# Shaping a minibinder for a Gordonia CoA-binding domain-containing protein

Target sequence: MSTTDEVVEQILRTYDTITVVGASANPSKAANEVPAYMAEHGWRIIPVNPHADEIVGEKVYRTLADVPEQVGLVDVFRPSEDAPEVARQAVAAGATALWLQLGIESDEARAIAEDAGLLYVEDRCLIIEQRRTGLTAPRS

Starting binder: DDDEEELEKIVSVMFEEIKVEFKKKLKENGDGDDYDDDEIKQQFLLFAHDHLSKYFPPPKAYRALQIIRKLAKKYF

Predicted starting complex, target first:
Amino acid sequence: MSTTDEVVEQILRTYDTITVVGASANPSKAANEVPAYMAEHGWRIIPVNPHADEIVGEKVYRTLADVPEQVGLVDVFRPSEDAPEVARQAVAAGATALWLQLGIESDEARAIAEDAGLLYVEDRCLIIEQRRTGLTAPRS
Amino acid sequence: DDDEEELEKIVSVMFEEIKVEFKKKLKENGDGDDYDDDEIKQQFLLFAHDHLSKYFPPPKAYRALQIIRKLAKKYF
């Protein structure tokens, strides 16, 4: 069995693009700071948010289903209670990894994602893990 | 054990400083009342990691953060 650290490292080595559900246009929030940091470190960001027009310099899509390209890694800034529905949407969108940010955890979301074969991480921050591992965005 | 016990003592002191500075940051960014409880915890832990990174190399900053997480469960 892979440890959480091994899954984290696999995700950071595999995906050059991060689709961020619950991204925020407010630069003081983690849901903005984390995508901004990852973009500065070579990852492409696809923000998903119901209202904003632009986040971290990128066009914002209303839902995962609206994203006009293959979704790989879905990064989630939504309350834990919403996580199972986001997991279902990620599976339906053809995602292959689901990451719930720091403070967000759901046994149900884990079951949905892992039963569908997705790599799954919860309660971890992409910035903190990038700093720990030193990994950079894979070449595309 | 002695290394981990010493780190816990240092981090406990830093935790108090980090809490004060985090509250100050929330005021500077406007009304902290707009954040829900999970969001506040998320914001705090990311802030704490930045603070710890000033004093510790990455592996130790990560360990120190785990101590902060334990302490924060009592206060969030």

The site on this CoA-binding domain-containing protein spans three target stretches: Ser28 to Glu33, the loop around Leu102 with nearby Phe77, and Asp123 to Arg132, where charged residues flank Ile127 and Ile128. The 76-residue binder meets them mainly through its second and third helices.

Every structure and outcome here is a computed prediction, not a laboratory measurement. Mutations are always in the binder, and the residues they touch are the target's.

## Helix 2 and its neighbours

Problem: Leu46 rests against target Glu33, Ile127 and Ile128, while His49 touches Ile128 and hydrogen-bonds to Arg131. Would I regret ordering Leu46Asn with His49Tyr?

Solution: Probably; predicted binding gets far worse, and no reliable complex forms. A polar asparagine may suit the isoleucines poorly, though the larger tyrosine could share the blame.

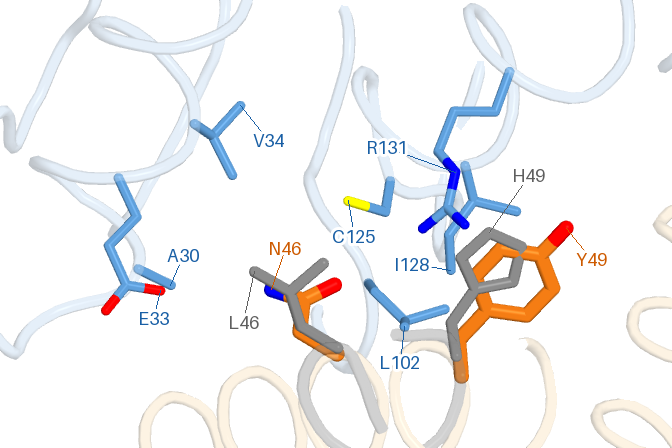
Leu46Asn and His49Tyr near target Glu33, Ile128 and Arg131, with old side chains gray, new ones orange and target residues blue. The close-ups each come from a single predicted structure, whose polar contacts are dashed; only those that persist from model to model count as bonds in the text.

Problem: His49 bonds to target Arg131, and Arg69 forms a salt bridge with Asp123. What does His49Asn with Arg69Lys do to affinity?

Solution: It reduces predicted affinity. Both links survive, but the smaller Asn49 no longer packs against Arg131, which may be the cost.

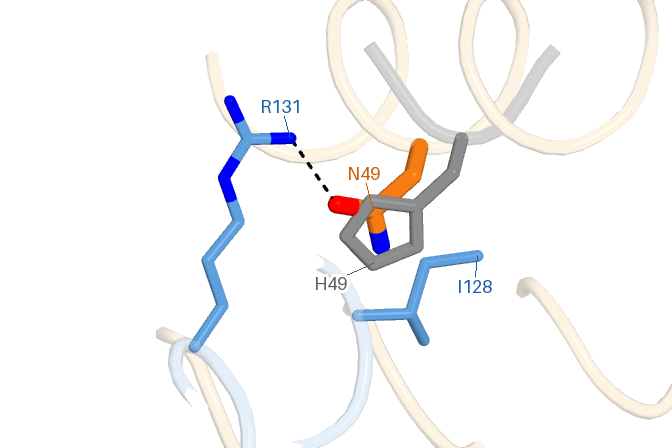
His49Asn beside target Ile128 and Arg131.

Problem: Binder Asn29 touches target Ser28, Gln42 meets Ala30, Phe77 and the Leu102 backbone, and Leu46 covers the isoleucines. Would Asn29Gln, Gln42Met and Leu46Trp be a step backward?

Solution: Yes, modelled binding worsens sharply, leaving the binder's placement uncertain. Tryptophan may be too bulky at 46, but this mutant cannot separate the three effects.

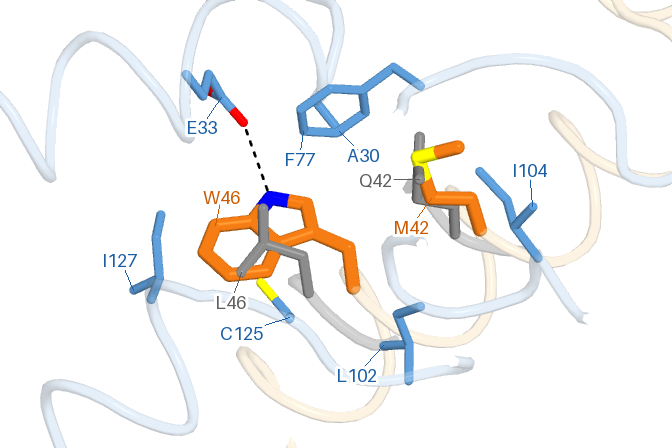
Gln42Met and Leu46Trp among target Ala30, Phe77, Leu102 and Ile127.

Problem: Loop residue Tyr35 hydrogen-bonds to target Ser28 and touches Lys29; Gln42 bonds to the Leu102 backbone, and His49 to Arg131. Would I regret Tyr35Trp, Gln42Met and His49Asn?

Solution: No, predicted binding improves, making this the best design so far. Trp35 bonds to the Ser28 backbone, Met42 lies against Ala30 and Leu102, and Asn49 keeps only Ile128. Added nonpolar packing may outweigh the lost polar links, though no single mutation can claim the gain.

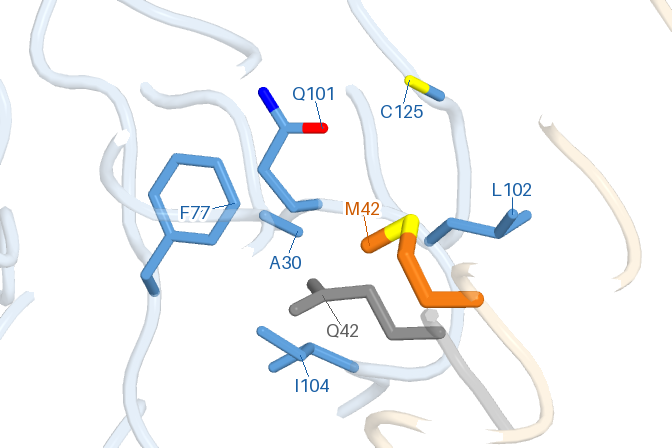
Gln42Met among target Ala30, Phe77 and Leu102.

## Helix 3 and the charged rim

Problem: Leu45 touches target Leu102. Tyr62 hydrogen-bonds to Arg124 and Glu129 and leans on Ile128 and Arg132. How does Leu45Ile with Tyr62Ile affect affinity?

Solution: Computed affinity falls. Ile45 still meets Leu102, but Ile62 reaches only Arg132, so losing tyrosine's ring and hydroxyl is the likelier cause.

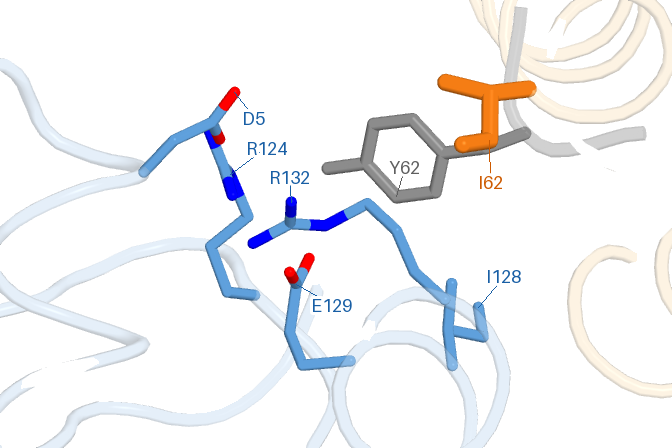
Tyr62Ile near target Arg124, Ile128, Glu129 and Arg132.

Problem: Asp50 pairs with target Arg131, and Tyr62 links Arg124 and Glu129. Would Asp50Val with Tyr62Gln set the binder back?

Solution: Yes, a long way in predicted binding. Both new side chains merely graze the target. Valine cannot form the salt bridge, and glutamine seems a poor substitute for a broad ring.

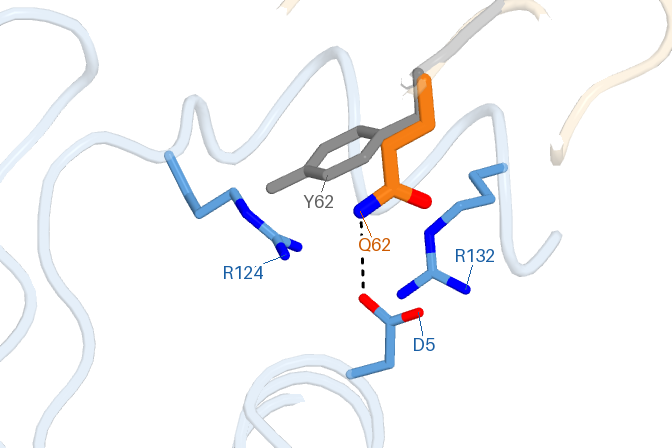
Tyr62Gln near target Asp5, Arg124 and Arg132, with the old binder overlaid on the new pose.

Problem: Tyr62 sits between target Arg124 and Arg132, while Arg69 contacts Leu102 and Asp123. Is Tyr62Arg with Arg69Lys an order I'd regret?

Solution: Probably; modelled binding is much worse. Arg62 pairs with target Asp5, and Lys69 with Glu105 and Asp123, but the binder shifts and its Leu46 leaves both isoleucines. Repulsion between Arg62 and those target arginines may outweigh the new salt bridges.

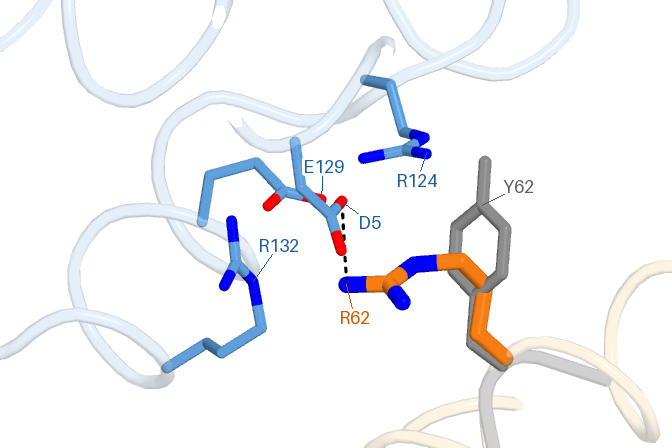
Tyr62Arg near target Asp5, Arg124 and Arg132, with the old binder overlaid on the new pose.

## The contacts around target Ala30 and Ile128

Problem: Glu39 touches target Lys29 and bonds to the Ala30 backbone, while Leu65 meets Ile128. What does Glu39Gln with Leu65Ile do to affinity?

Solution: It greatly lowers predicted affinity. Ile65 keeps its contact, but Gln39 loses the bond and binder Leu46 slips off Ile128. A neutral amide may hold this spot less well than a carboxylate.

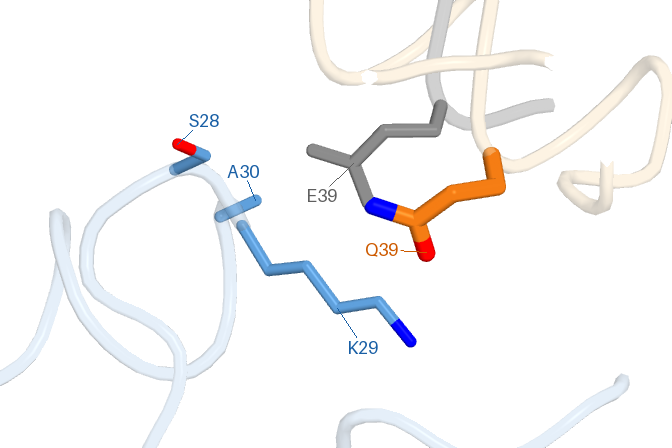
Glu39Gln beside target Ser28, Lys29 and Ala30.

Problem: Glu39 holds the target's Ala30 backbone, and Asn49 touches Ile128. Would Glu39Gln with Asn49Ser be a step backward?

Solution: Yes, computed binding worsens greatly. Ser49 gains a hydrogen bond to Arg131, yet Gln39 only brushes Lys29, and binder Leu46 again loses Ile128. The repeated pattern suggests Glu39Gln is responsible, without proving it.

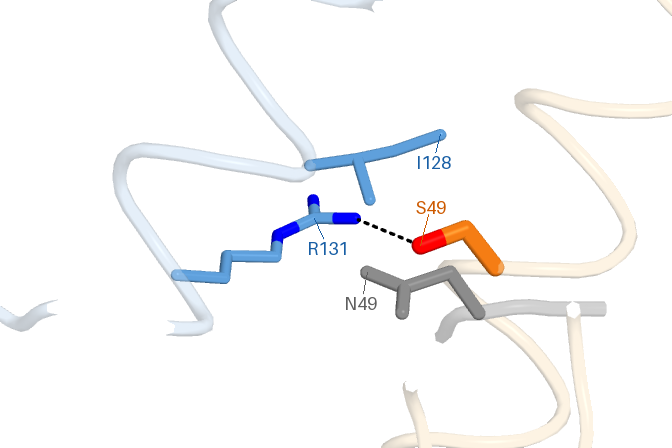
Asn49Ser beside target Ile128 and Arg131.

Problem: Leu46 covers target Ile127 and Ile128, and Asn49 also meets Ile128. Would I regret ordering Leu46Val with Asn49Thr?

Solution: Probably; expected binding is far worse, with no dependable binding position. Both replacements are short and branch near the backbone, which may cost reach and helix stability.

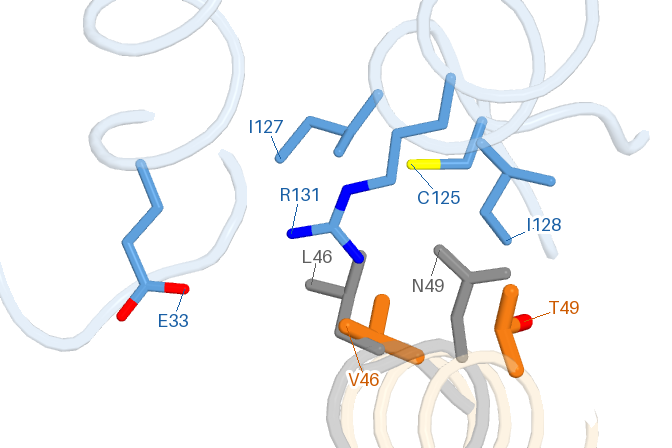
Leu46Val and Asn49Thr near target Ile127, Ile128 and Arg131.

Problem: Gln43 hydrogen-bonds to target Glu33 and the Ser28 backbone, and Tyr62 to Arg124 and Glu129. What happens to affinity with Gln43Tyr and Tyr62Asp?

Solution: Predicted affinity drops steeply, and no convincing complex emerges. Tyr43 may crowd its neighbours, while Asp62 would bring negative charge toward target Glu129.

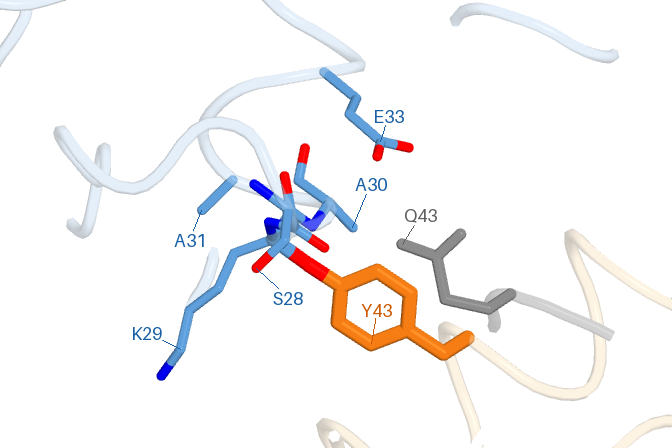
Gln43Tyr near target Ser28, Ala30 and Glu33.

## The target's Leu102 loop and the interface edges

Problem: Asp38 has no lasting target contact, and Leu45 touches Leu102. Would Asp38Leu with Leu45Ile be a step backward?

Solution: No, a step forward in predicted binding, and both join the best design so far. Leu38 settles against Gly103 and Ile104, Ile45 keeps Leu102, and binder Met42 adds Phe77 and Ile104. A wider nonpolar patch plausibly explains the gain.

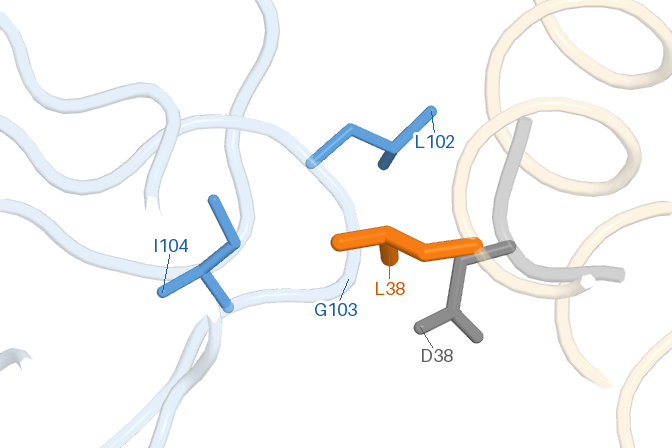
Asp38Leu beside target Leu102, Gly103 and Ile104.

Problem: Tyr62 bonds to target Arg124 and Glu129, and Arg69 pairs with Asp123. Would I regret Tyr62Trp with Arg69Tyr?

Solution: Probably; modelled binding gets worse. Trp62 touches only Arg132, while Tyr69 meets Leu102 and hydrogen-bonds to Asp123 without a salt bridge. An aromatic ring alone seems insufficient at 62, and the lost charge may also matter.

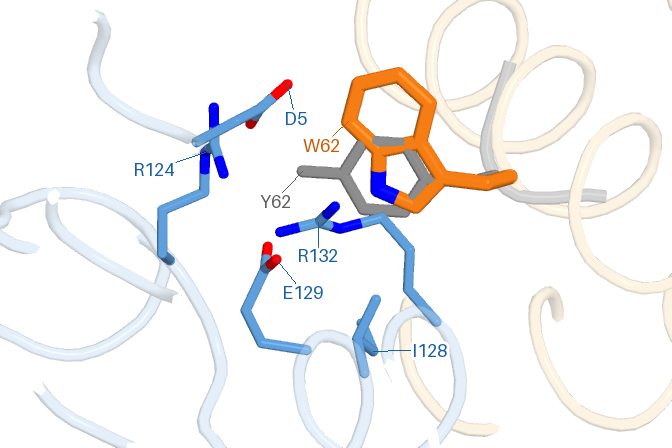
Tyr62Trp near target Arg124, Glu129 and Arg132.

Problem: Val20, in helix 1, has no steady partner; Trp35 meets target Ser28 and Lys29; Gln43 bonds to Ser28 and Glu33. What do Val20Ala, Trp35Asp and Gln43Thr do to affinity?

Solution: They sharply reduce computed affinity. Ala20 and Asp35 make no lasting contact, and Thr43 only skims Ser28 and Ala30. The shorter side chains at 35 and 43 probably cannot hold this edge.

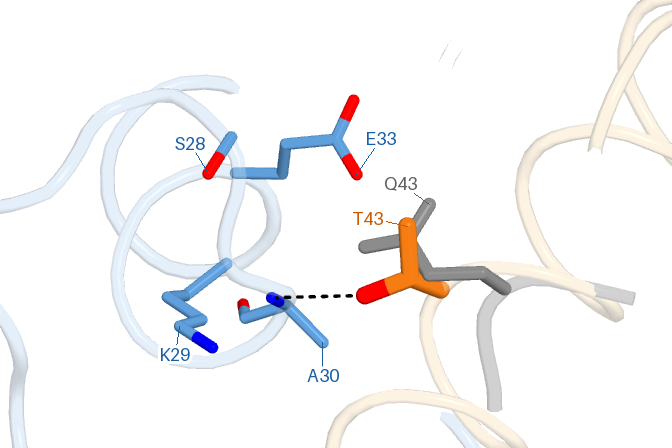
Gln43Thr near target Ser28, Ala30 and Glu33.

Problem: Lys41 grazes target Gly103, and Arg69 pairs with Asp123. Would Lys41Phe with Arg69Lys set the binder back?

Solution: No, predicted binding improves, and both carry forward. Phe41 lies against Leu102 and Gly103, Lys69 keeps Asp123 and touches Leu102, and binder Lys73 gains salt bridges to Glu105 and Asp123. Since Arg69Lys also appears in weaker mutants, the ring's packing is a plausible, unproven cause.

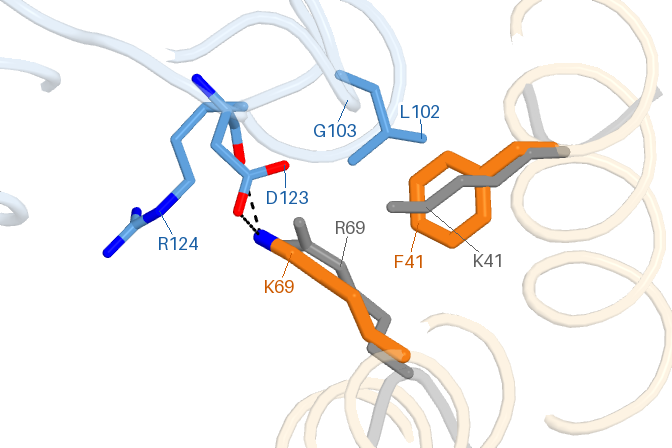
Arg69Lys and Lys41Phe near target Leu102, Gly103, Asp123 and Arg124.

Problem: Met42 nestles among target Ala30, Phe77, Leu102 and Ile104, while Ser53 has no steady partner. How does Met42Gln with Ser53Leu change affinity?

Solution: It leaves predicted affinity about the same, and neither is kept. Gln42 loses Phe77 and Ile104 but bonds to the Leu102 backbone. Leu53 hardly reaches Arg131, which binder Asn49 now hydrogen-bonds. These bonds may offset the lost packing.

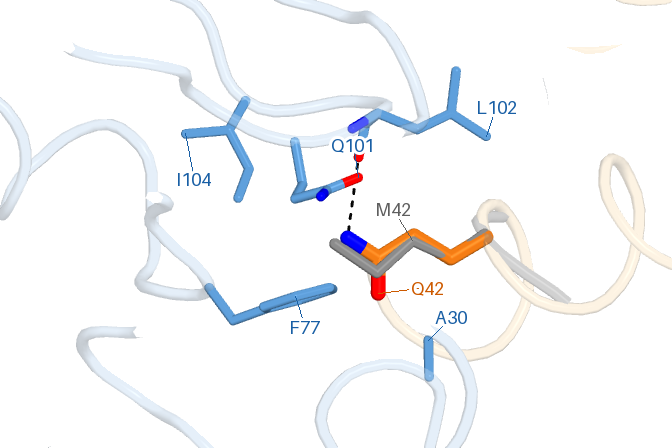
Met42Gln among target Ala30, Phe77, Leu102 and Ile104.

Problem: Gln43 bonds to target Ser28 and Glu33, and Gln66 makes no lasting contact. Would Gln43Thr with Gln66Met be a step backward?

Solution: Yes, modelled binding worsens. Met66 finds no partner, and Thr43 loses both bonds, probably because it is too short.

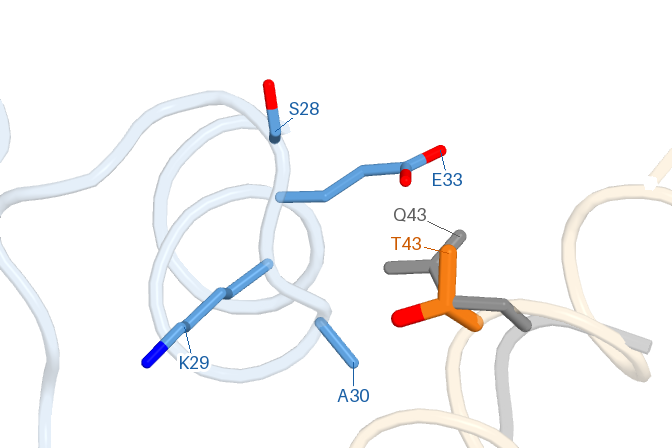
Gln43Thr beside target Ser28, Lys29, Ala30 and Glu33.

## The whole interface

The best design overall carries Tyr35Trp, Asp38Leu, Lys41Phe, Gln42Met, Leu45Ile, His49Asn and Arg69Lys. It is predicted to bind far better than the start, with a confidently modelled interface.

Final binder: DDDEEELEKIVSVMFEEIKVEFKKKLKENGDGDDWDDLEIFMQFILFANDHLSKYFPPPKAYRALQIIKKLAKKYF

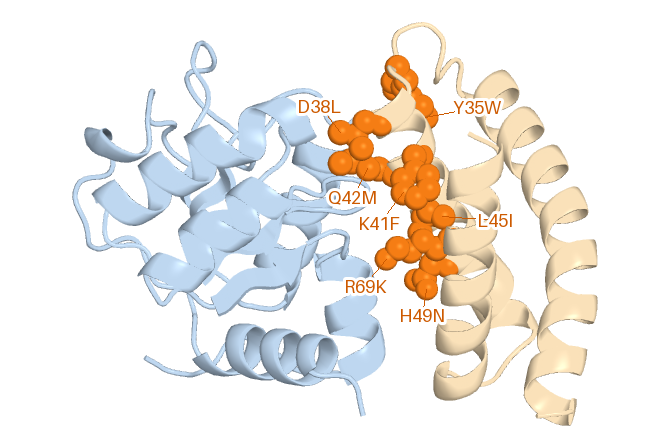
The final complex, with the target pale blue, the binder pale orange and changed side chains as orange spheres.

The predictions favor nonpolar side chains at binder positions 38, 41 and 45 against target Leu102 to Ile104, with methionine or glutamine at 42, and Leu46 over target Ile127 and Ile128. Around that centre they favor a large aromatic at 35, Glu39 and Gln43 for hydrogen bonds, Asp50 opposite target Arg131, Tyr62 for both ring and hydroxyl, and positive charges at 69 and 73 facing target Asp123.

Mutations are always tested in groups, so individual blame remains an inference. Still, every mutant replacing binder Glu39, Gln43, Leu46 or Tyr62 fares worse. The predictions therefore discourage neutralizing 39, shortening 43, changing the size or polarity of 46, and trading away the tyrosine at 62.